# Editing a nanobody against a DUF739 protein

The surface this nanobody covers is mostly helical, with alanines and aromatic rings set among charged side chains and a loop at its edge. It belongs to a DUF739 domain-containing protein from Eubacteriales. None of these binders has been made or tested, so every structure and binding effect here is computed.

The target, possibly one domain of the full protein: MNKQLLQSYIVKYDGNQKNLAEALGISLSRLNAKMNCYGGAEFTQSEMAFIKARYGLGDEEFNQIFFANLVS

The starting nanobody: QVQLQESGGGLVQPGGSLRLSCIASGRTDDVDLLGWFRQVPGKERTFVSGINWKRDATYYVNSVKGRFTISRDRAKNTVYLQMNSLKPEDTAVYYCAAHLIRLGKSYWGQGTQVTVSS

Numbering runs sequentially along each chain, without an antibody scheme. At the start, the nanobody's framework and three binding loops (CDR1, CDR2 and CDR3) gather around the target helix that spans Gln45 to Tyr55. Every replacement is in the binder, and each variant is built from and compared with the working design, the best so far.

1. The binder's Arg55, in CDR2, lies against the target's loop residue Gly56 and hydrogen-bonds to its backbone. Is R55N likely to make the binder stickier toward the target? Prediction: No, likely far less sticky. The variant finds no reliable position on the target. Asparagine can form hydrogen bonds too, but probably lacks the reach of arginine.

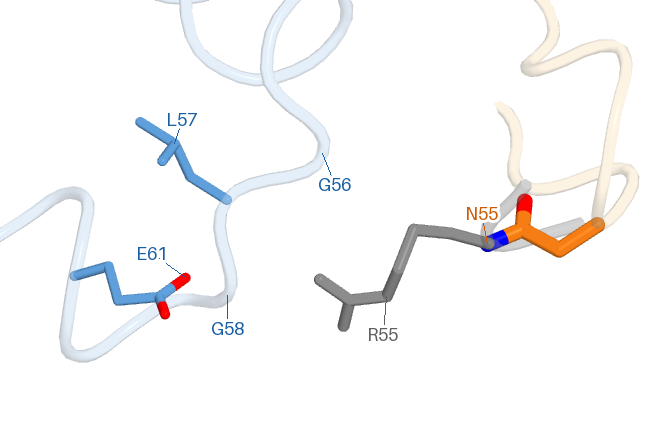
R55N near the target's Gly56 and Glu61, with the old side chain in gray, the new one in orange and target residues in blue. Each close-up shows one of several predicted models, with close polar atoms joined by dashes; the text goes by what most predictions agree on, which may be fewer bonds.

2. The binder's His99, in CDR3, touches the target's Ala23 and Phe50 and hydrogen-bonds to its Arg54. The binder's Asp32 (CDR1), Lys54 (CDR2) and Gly104 (CDR3) make no steady contact. Should we expect D32N+K54R+H99Y+G104R to leave binding intact, or change it? Prediction: Change it, for the better. The new Tyr99 hydrogen-bonds to the target's Asp14 and Tyr13 backbone while resting against its Arg54. The binder's new Arg54 hydrogen-bonds to the target's Tyr13 and Tyr55 backbone, and Asn32 grazes the surface. Arg104 meets the target's Asp14 and bonds to its Lys12 backbone, while the binder's Arg55 gains a salt bridge to the target's Glu61. Longer polar side chains seem to recruit a second patch of helix, though no single replacement can take the credit. This becomes the working design.

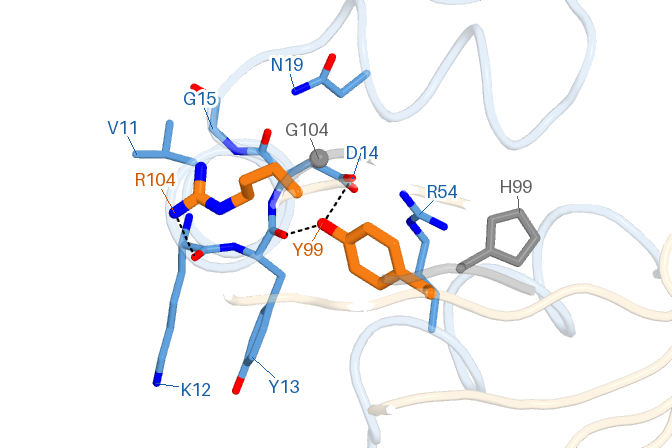
H99Y and G104R with the target's Lys12, Tyr13, Asp14 and Arg54.

3. The binder's Tyr59, in CDR2, covers the target's Lys52 and Ala53 and hydrogen-bonds to its Leu57 backbone. Arg104 reaches the target's Lys12 and Asp14, while Asn32 and Ser106 (CDR3) brush its Arg54. Does the N32M+Y59W+R104Y+S106Q variant still hold onto the target as well as before? Prediction: No, it holds on far less well. No dependable complex emerges. Losing the tyrosine hydroxyl or the arginine's charge could each contribute.

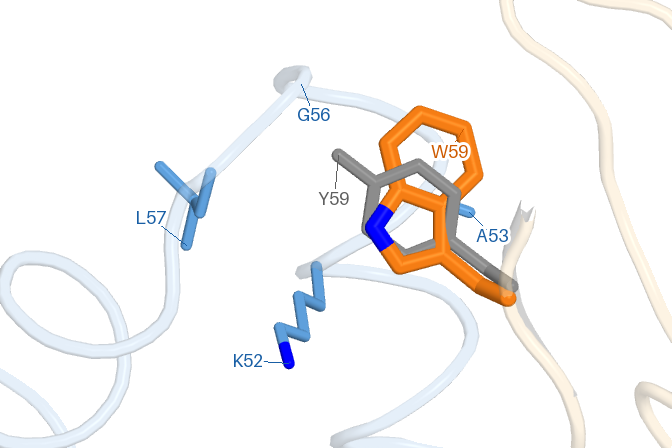
Y59W, overlaid on the earlier pose, near the target's Lys52, Ala53 and Leu57.

4. The binder's Tyr99 links the target's Tyr13, Asp14 and Arg54. Is Y99L likely to make the binder stickier? Prediction: No, likely much less sticky. Its placement on the target becomes uncertain. Leucine has neither a flat ring to lay against arginine nor a hydroxyl for hydrogen bonds, so greasy bulk alone appears insufficient.

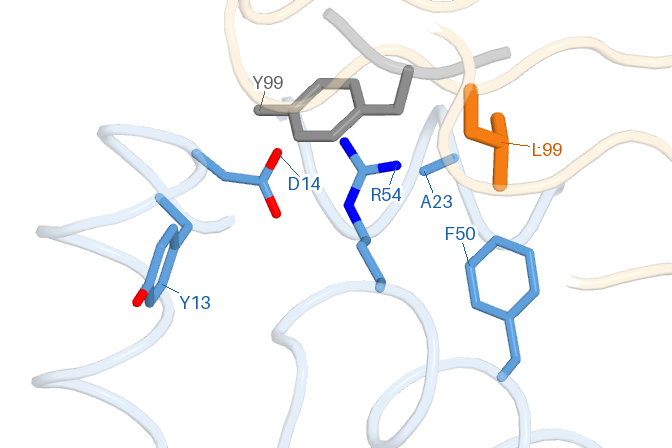
Y99L with the target's Tyr13, Asp14 and Arg54.

5. The binder's Arg54 hydrogen-bonds to the target's Tyr13 and Tyr55, Tyr99 bonds to its Tyr13 and Asp14, and Asn32 and Ser106 skim its Arg54. Should we expect N32D+R54K+Y99F+S106M to preserve binding, or change it? Prediction: Change it, greatly for the worse. The nanobody has no clear docking position. Phenylalanine keeps the ring but drops the hydroxyl, a plausible cost that cannot be separated from the other replacements.

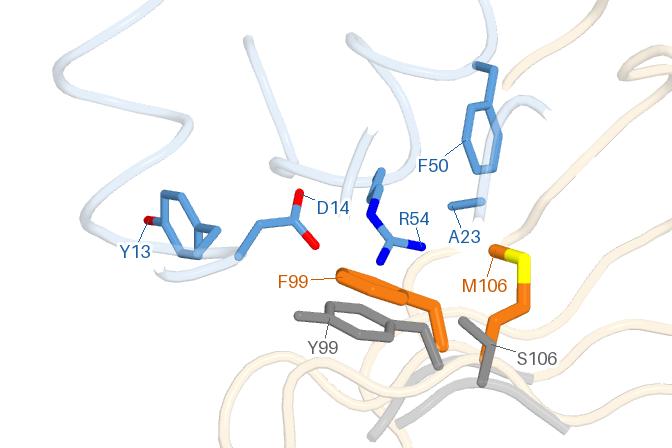
Y99F and S106M, overlaid on the earlier pose, near the target's Asp14, Phe50 and Arg54.

6. The binder's Arg54 and Ile101 (CDR3) both contact the target's Tyr13, Tyr59 covers its Lys52 and Ala53, and Ser106 grazes its Arg54. Does the R54Y+Y59G+I101R+S106I variant hold on as well as before? Prediction: No, far less well. Tyr54 and Ile106 find no steady partner, and Gly59 and Arg101 make only glancing contact. The binder shifts, gaining some contacts elsewhere but pulling its framework Phe37 off the target's Phe50. Removing the ring at position 59 may take away a support for the original orientation.

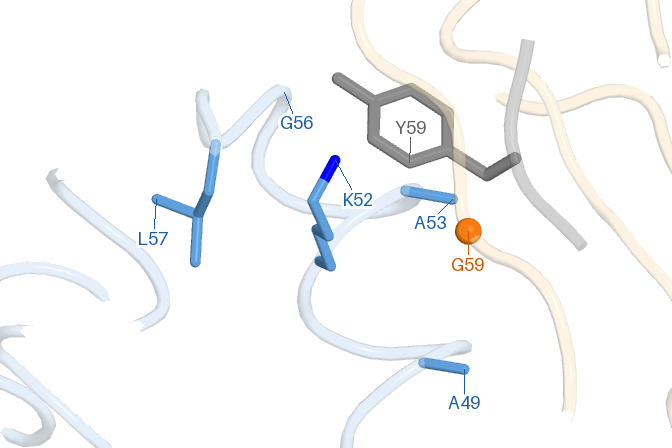
Y59G with the target's Ala49, Lys52 and Ala53.

7. The binder's Tyr99 sits between the target's acidic Asp14 and basic Arg54. Is Y99R likely to make it a stickier binder? Prediction: No, likely far less sticky. The model cannot settle on a bound arrangement. Arginine might pair with the aspartate, but it would also put positive charge beside the target's arginine. A neutral ring with a polar tip seems to suit both neighbors.

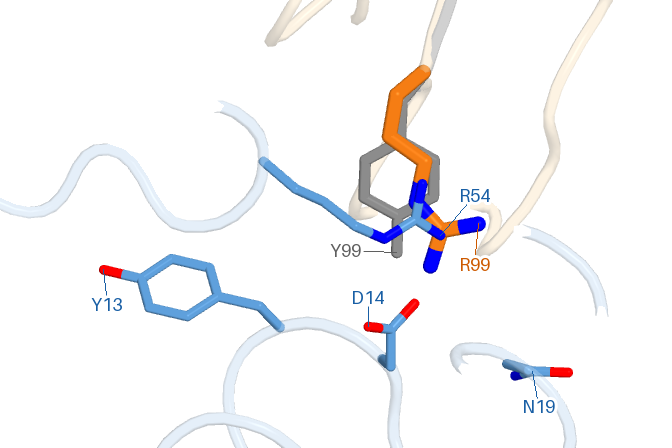
Y99R, overlaid on the earlier pose, near the target's Tyr13, Asp14 and Arg54.

8. The binder's Ser106 only just reaches the target's Arg54. Should we expect S106D to leave binding intact, or change it? Prediction: Change it, for the better. Asp106 forms a salt bridge with that arginine, and the binder's Tyr59 adds contact with the target's Gly56. Since this replacement comes alone, the gain is its own, most likely through the new charge pair. S106D joins the working design.

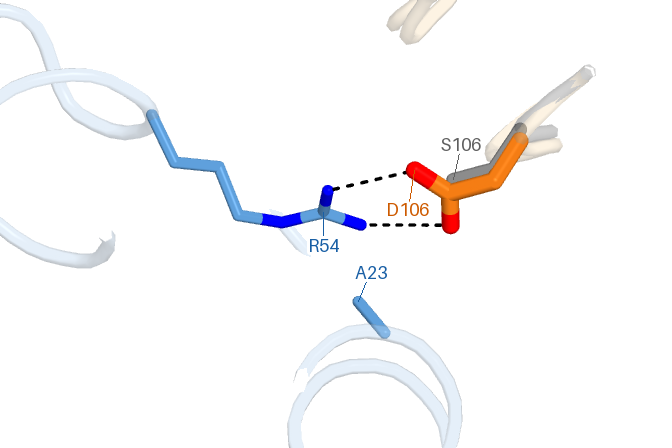
S106D with the target's Ala23 and Arg54.

9. The binder's Asn52, in CDR2, hydrogen-bonds to the backbone of the target's Ala53 and Arg54 and touches its Gly56. Arg104 now lies along the target's Asp14 and Gly15. Does the N52S+R104S variant keep its hold? Prediction: No, it holds on much less well. No trustworthy binding mode appears. Serine is polar, but may be too short to do the job at one or both sites.

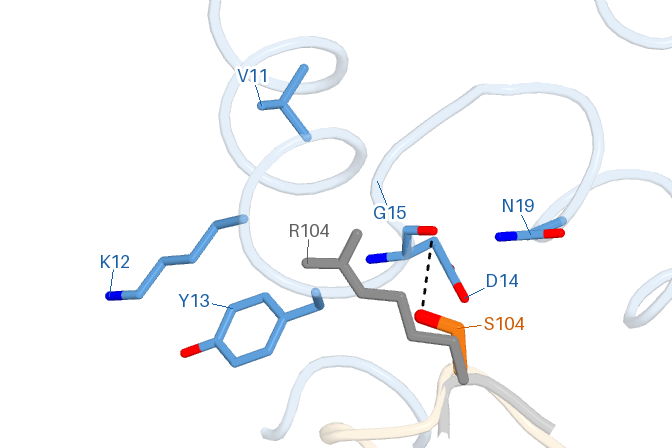
R104S with the target's Tyr13, Asp14 and Gly15.

10. The binder's Leu33, in CDR1, nestles against the target's Phe50, Ala53 and Arg54, while Tyr59 spans its Lys52, Ala53, Gly56 and Leu57. Is L33M+Y59K likely to make the binder stickier? Prediction: No, likely far less sticky. Where it would sit is unresolved. Lysine trades a broad ring for positive charge near the target's Lys52, a possible cause, though the more flexible methionine may share the blame.

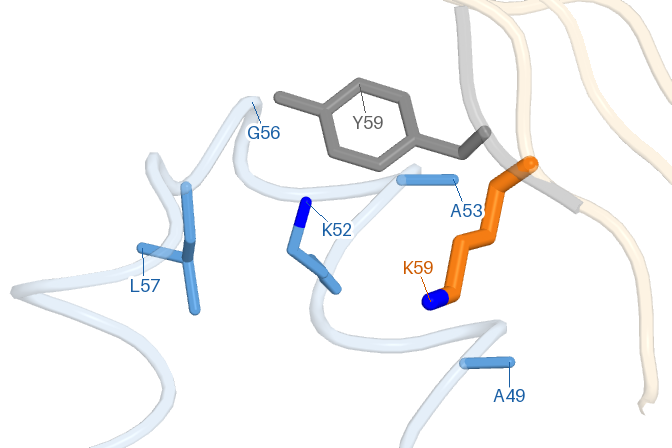
Y59K with the target's Lys52, Ala53 and Gly56.

11. The binder's Arg54 engages the target's Tyr13 and Tyr55, and Arg55 bonds to its Gly56 and Glu61. Should we expect R54N+R55L to leave binding as it is, or change it? Prediction: Change it, much for the worse. Asn54 has no steady contact. Leu55 still touches the target's Gly56, but offers neither hydrogen bond nor salt bridge, and the binder's Asn52 and Tyr59 slip off that glycine. The two long, charged side chains probably help seat CDR2.

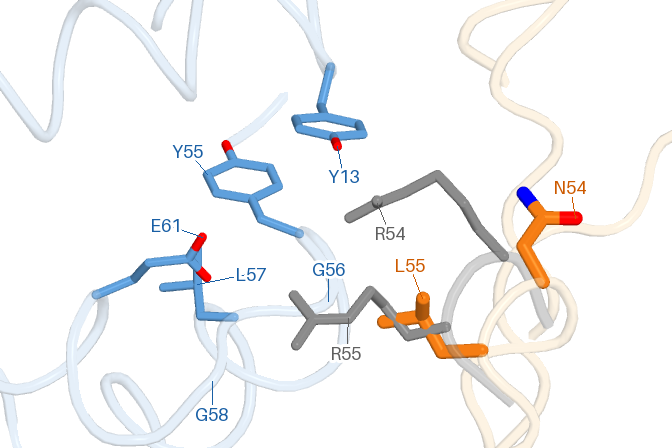
R54N and R55L with the target's Tyr13, Tyr55, Gly56 and Glu61.

12. The binder's Asn52 hydrogen-bonds to the target's backbone at Ala53 and Arg54, near the end of the helix. Does the N52G variant hold on as well as before? Prediction: No, far less well. Gly52 makes no lasting contact, and the damage spreads to CDR1: Leu33 leaves the target's Phe50 and Arg54, and Asn32 loses a hydrogen bond it had picked up to that arginine's backbone. Helix ends expose backbone carbonyls, and asparagine's amide probably uses them as an anchor.

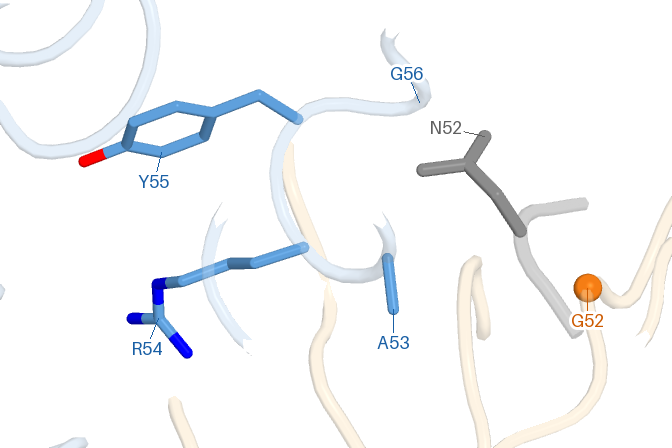
N52G with the target's Ala53, Arg54 and Gly56.

13. The binder's Arg54 and Ile101 meet the target's Tyr13, Arg104 lies on its Asp14 and Gly15, and Asp106 pairs with its Arg54. Is R54Y+I101V+R104I+D106W likely to make the binder stickier? Prediction: No, likely much less sticky. The chains have no convincing fit. Three charged side chains give way to largely nonpolar ones, which probably suit this polar patch poorly.

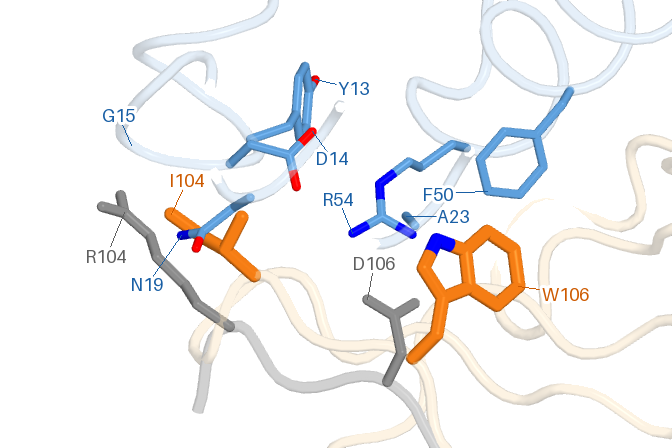
R104I and D106W, overlaid on the earlier pose, near the target's Asp14, Gly15 and Arg54.

14. The binder's Asn32, Asn52 and Arg55 all hydrogen-bond to target backbone between Ala53 and Gly56, while Leu33 rests on the target's Phe50, Ala53 and Arg54. Should we expect N32Y+L33I+N52W+R55I to leave binding intact, or change it? Prediction: Change it, greatly for the worse. The binder's position is left in doubt. Tryptophan may crowd the helix end, and isoleucine cannot reproduce arginine's polar bonds.

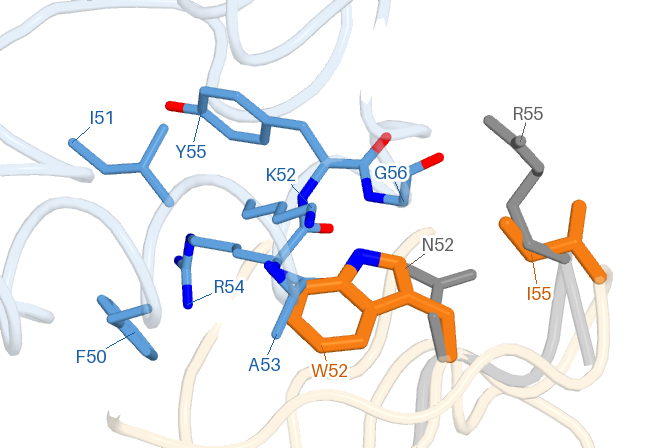
N52W and R55I, overlaid on the earlier pose, near the target's Ala53, Arg54 and Gly56.

15. The binder's Arg55 bonds to the target's Gly56 and Glu61, and Tyr59 to its Leu57 backbone. Does the R55F+Y59F variant hold on as well as before? Prediction: No, it holds on far less well. Phe55 still touches the target's Gly56, and Phe59 its Lys52 and Ala53, but the polar bonds vanish and the binder's Asn32, Leu33 and Asn52 lose contacts too. Covering the target's loop is apparently not enough without bonding to it.

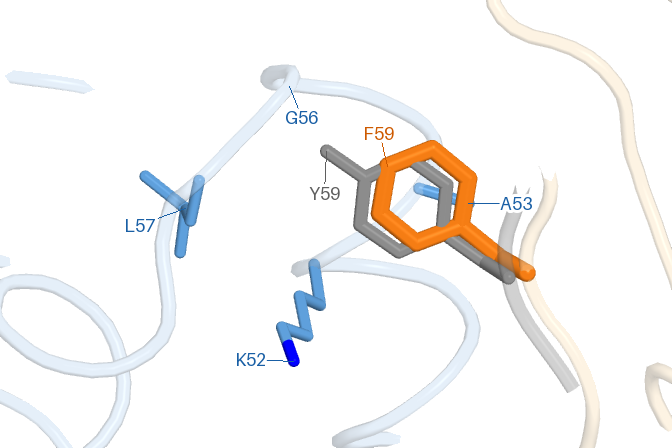
Y59F with the target's Lys52, Ala53, Gly56 and Leu57.

16. The binder's Leu33 and Tyr59 flank the target's Ala53, Arg54 engages its Tyr13 and Tyr55, and Arg104 lies along its Asp14 and Gly15. Is L33F+R54K+Y59F+R104L likely to make the binder stickier? Prediction: No, likely less sticky. Phe33 keeps leucine's partners and Leu104 still touches the target's Asp14, but Lys54 makes no steady contact and Phe59 loses the target's Gly56 and Leu57. The drop is milder than in variant 15, which shares Y59F, hinting that keeping Arg55 helps.

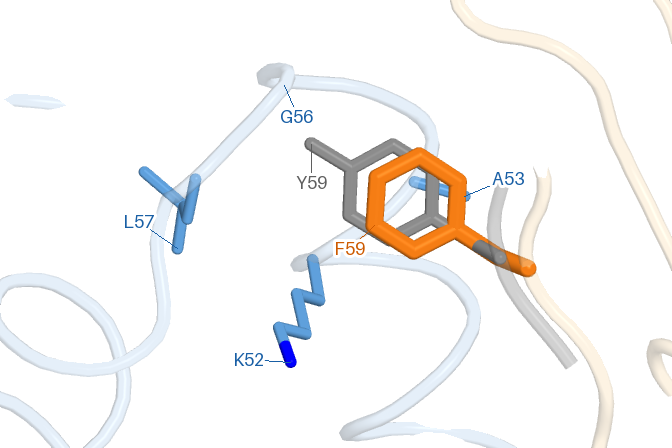
Y59F with the target's Lys52 and Ala53 and its loop residues Gly56 and Leu57.

17. The binder's Trp53, in CDR2, and Leu100, in CDR3, have no steady contact with the target. Should we expect W53V+L100R to leave binding intact, or change it? Prediction: Change it, for the better. Neither new side chain makes steady contact either, and the binder's Asn32 loses its hydrogen bond to the target's Arg54 backbone. The contacts do not explain the gain, though an effect on loop shape is conceivable. Both replacements enter the working design.

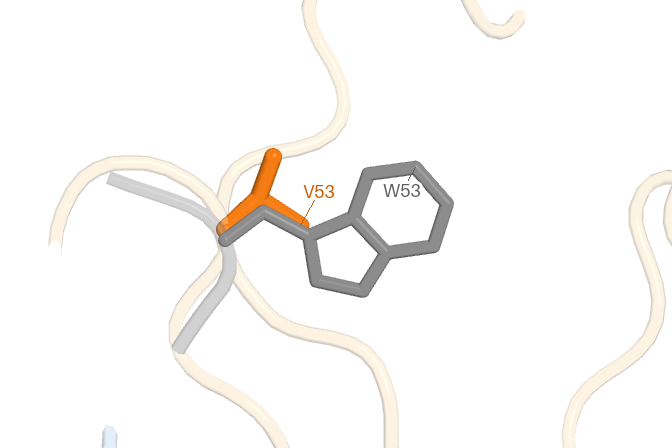
W53V, with no target residue close enough to be drawn.

18. The binder's Asn32 now just brushes the target's Tyr13 and Arg54, while Asp106 forms a salt bridge with that arginine. Does the N32V+D106W variant hold on as well as before? Prediction: No, much less well. No well-defined complex forms in the model. Losing the charge pair is a likely contributor, given variant 8, but valine's effect is not isolated.

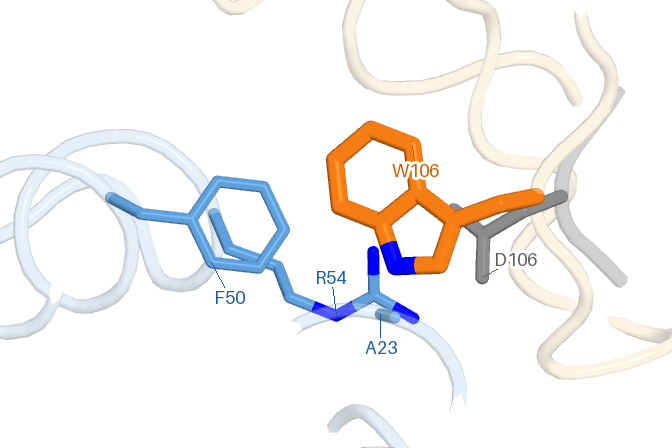
D106W, overlaid on the earlier pose, near the target's Ala23, Phe50 and Arg54.

19. The binder's Asn52, Tyr59 and Tyr99 hydrogen-bond to the target's helix end, loop and Tyr13–Asp14 patch respectively, and Asn32 grazes its Tyr13 and Arg54. Is N32T+N52I+Y59F+Y99R likely to make the binder stickier? Prediction: No, likely far less sticky. The docking is again unreliable. Y99R is heavily penalized even alone, and the replacements at 52 and 59 remove further hydrogen-bonding groups.

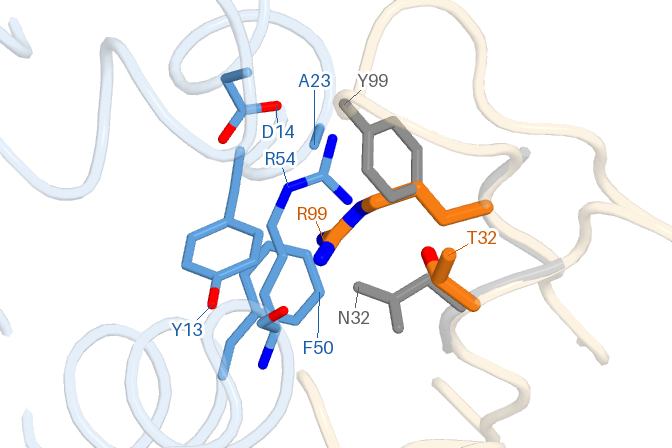
Y99R and N32T, overlaid on the earlier pose, near the target's Tyr13, Asp14 and Arg54.

The best design overall is variant 17, which carries D32N+W53V+K54R+H99Y+L100R+G104R+S106D. It is predicted to bind far better than the starting nanobody, and its interface is modelled with confidence.

Its sequence: QVQLQESGGGLVQPGGSLRLSCIASGRTDDVNLLGWFRQVPGKERTFVSGINVRRDATYYVNSVKGRFTISRDRAKNTVYLQMNSLKPEDTAVYYCAAYRIRLRKDYWGQGTQVTVSS

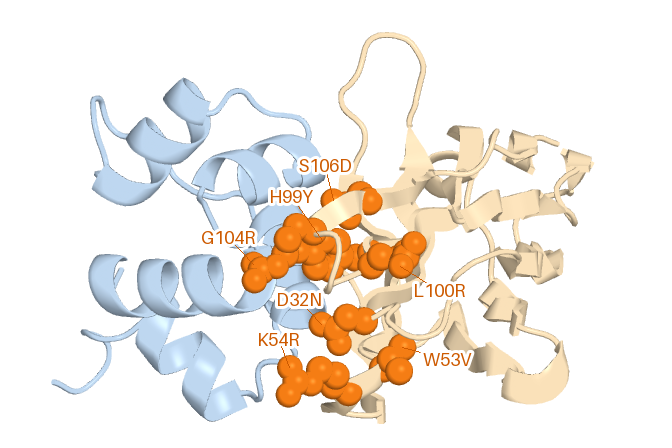
The final complex, with the target in pale blue, the binder in pale orange and the side chains that differ from the start as orange spheres.

So what does this target want? The predictions favor a hydrophobic center surrounded by well-placed polar groups. The binder's Leu33, Phe37 and Phe47 cover the target helix around Phe50 and Ala53, and its Val61 and Asn62 meet the target's Ser46 and Gln45, although the framework positions are never varied.

At the helix end and the loop beyond, the predictions favor a compact amide at binder position 52, a long arginine at 55 and a tyrosine at 59 that bonds to the target's backbone. Position 99 does best with tyrosine, linking the target's Tyr13, Asp14 and Arg54, and position 106 with an aspartate facing that arginine. The binder's Arg54, Ile101 and Arg104 gather around the target's Tyr13 and Asp14, though their support comes only from combined replacements, as does that for the non-contacting Val53 and Arg100.

The predictions disfavor shortening the side chains at binder positions 52 and 55, putting leucine or arginine at 99, and trading the rim's hydrogen bonds and charges for hydrophobic bulk.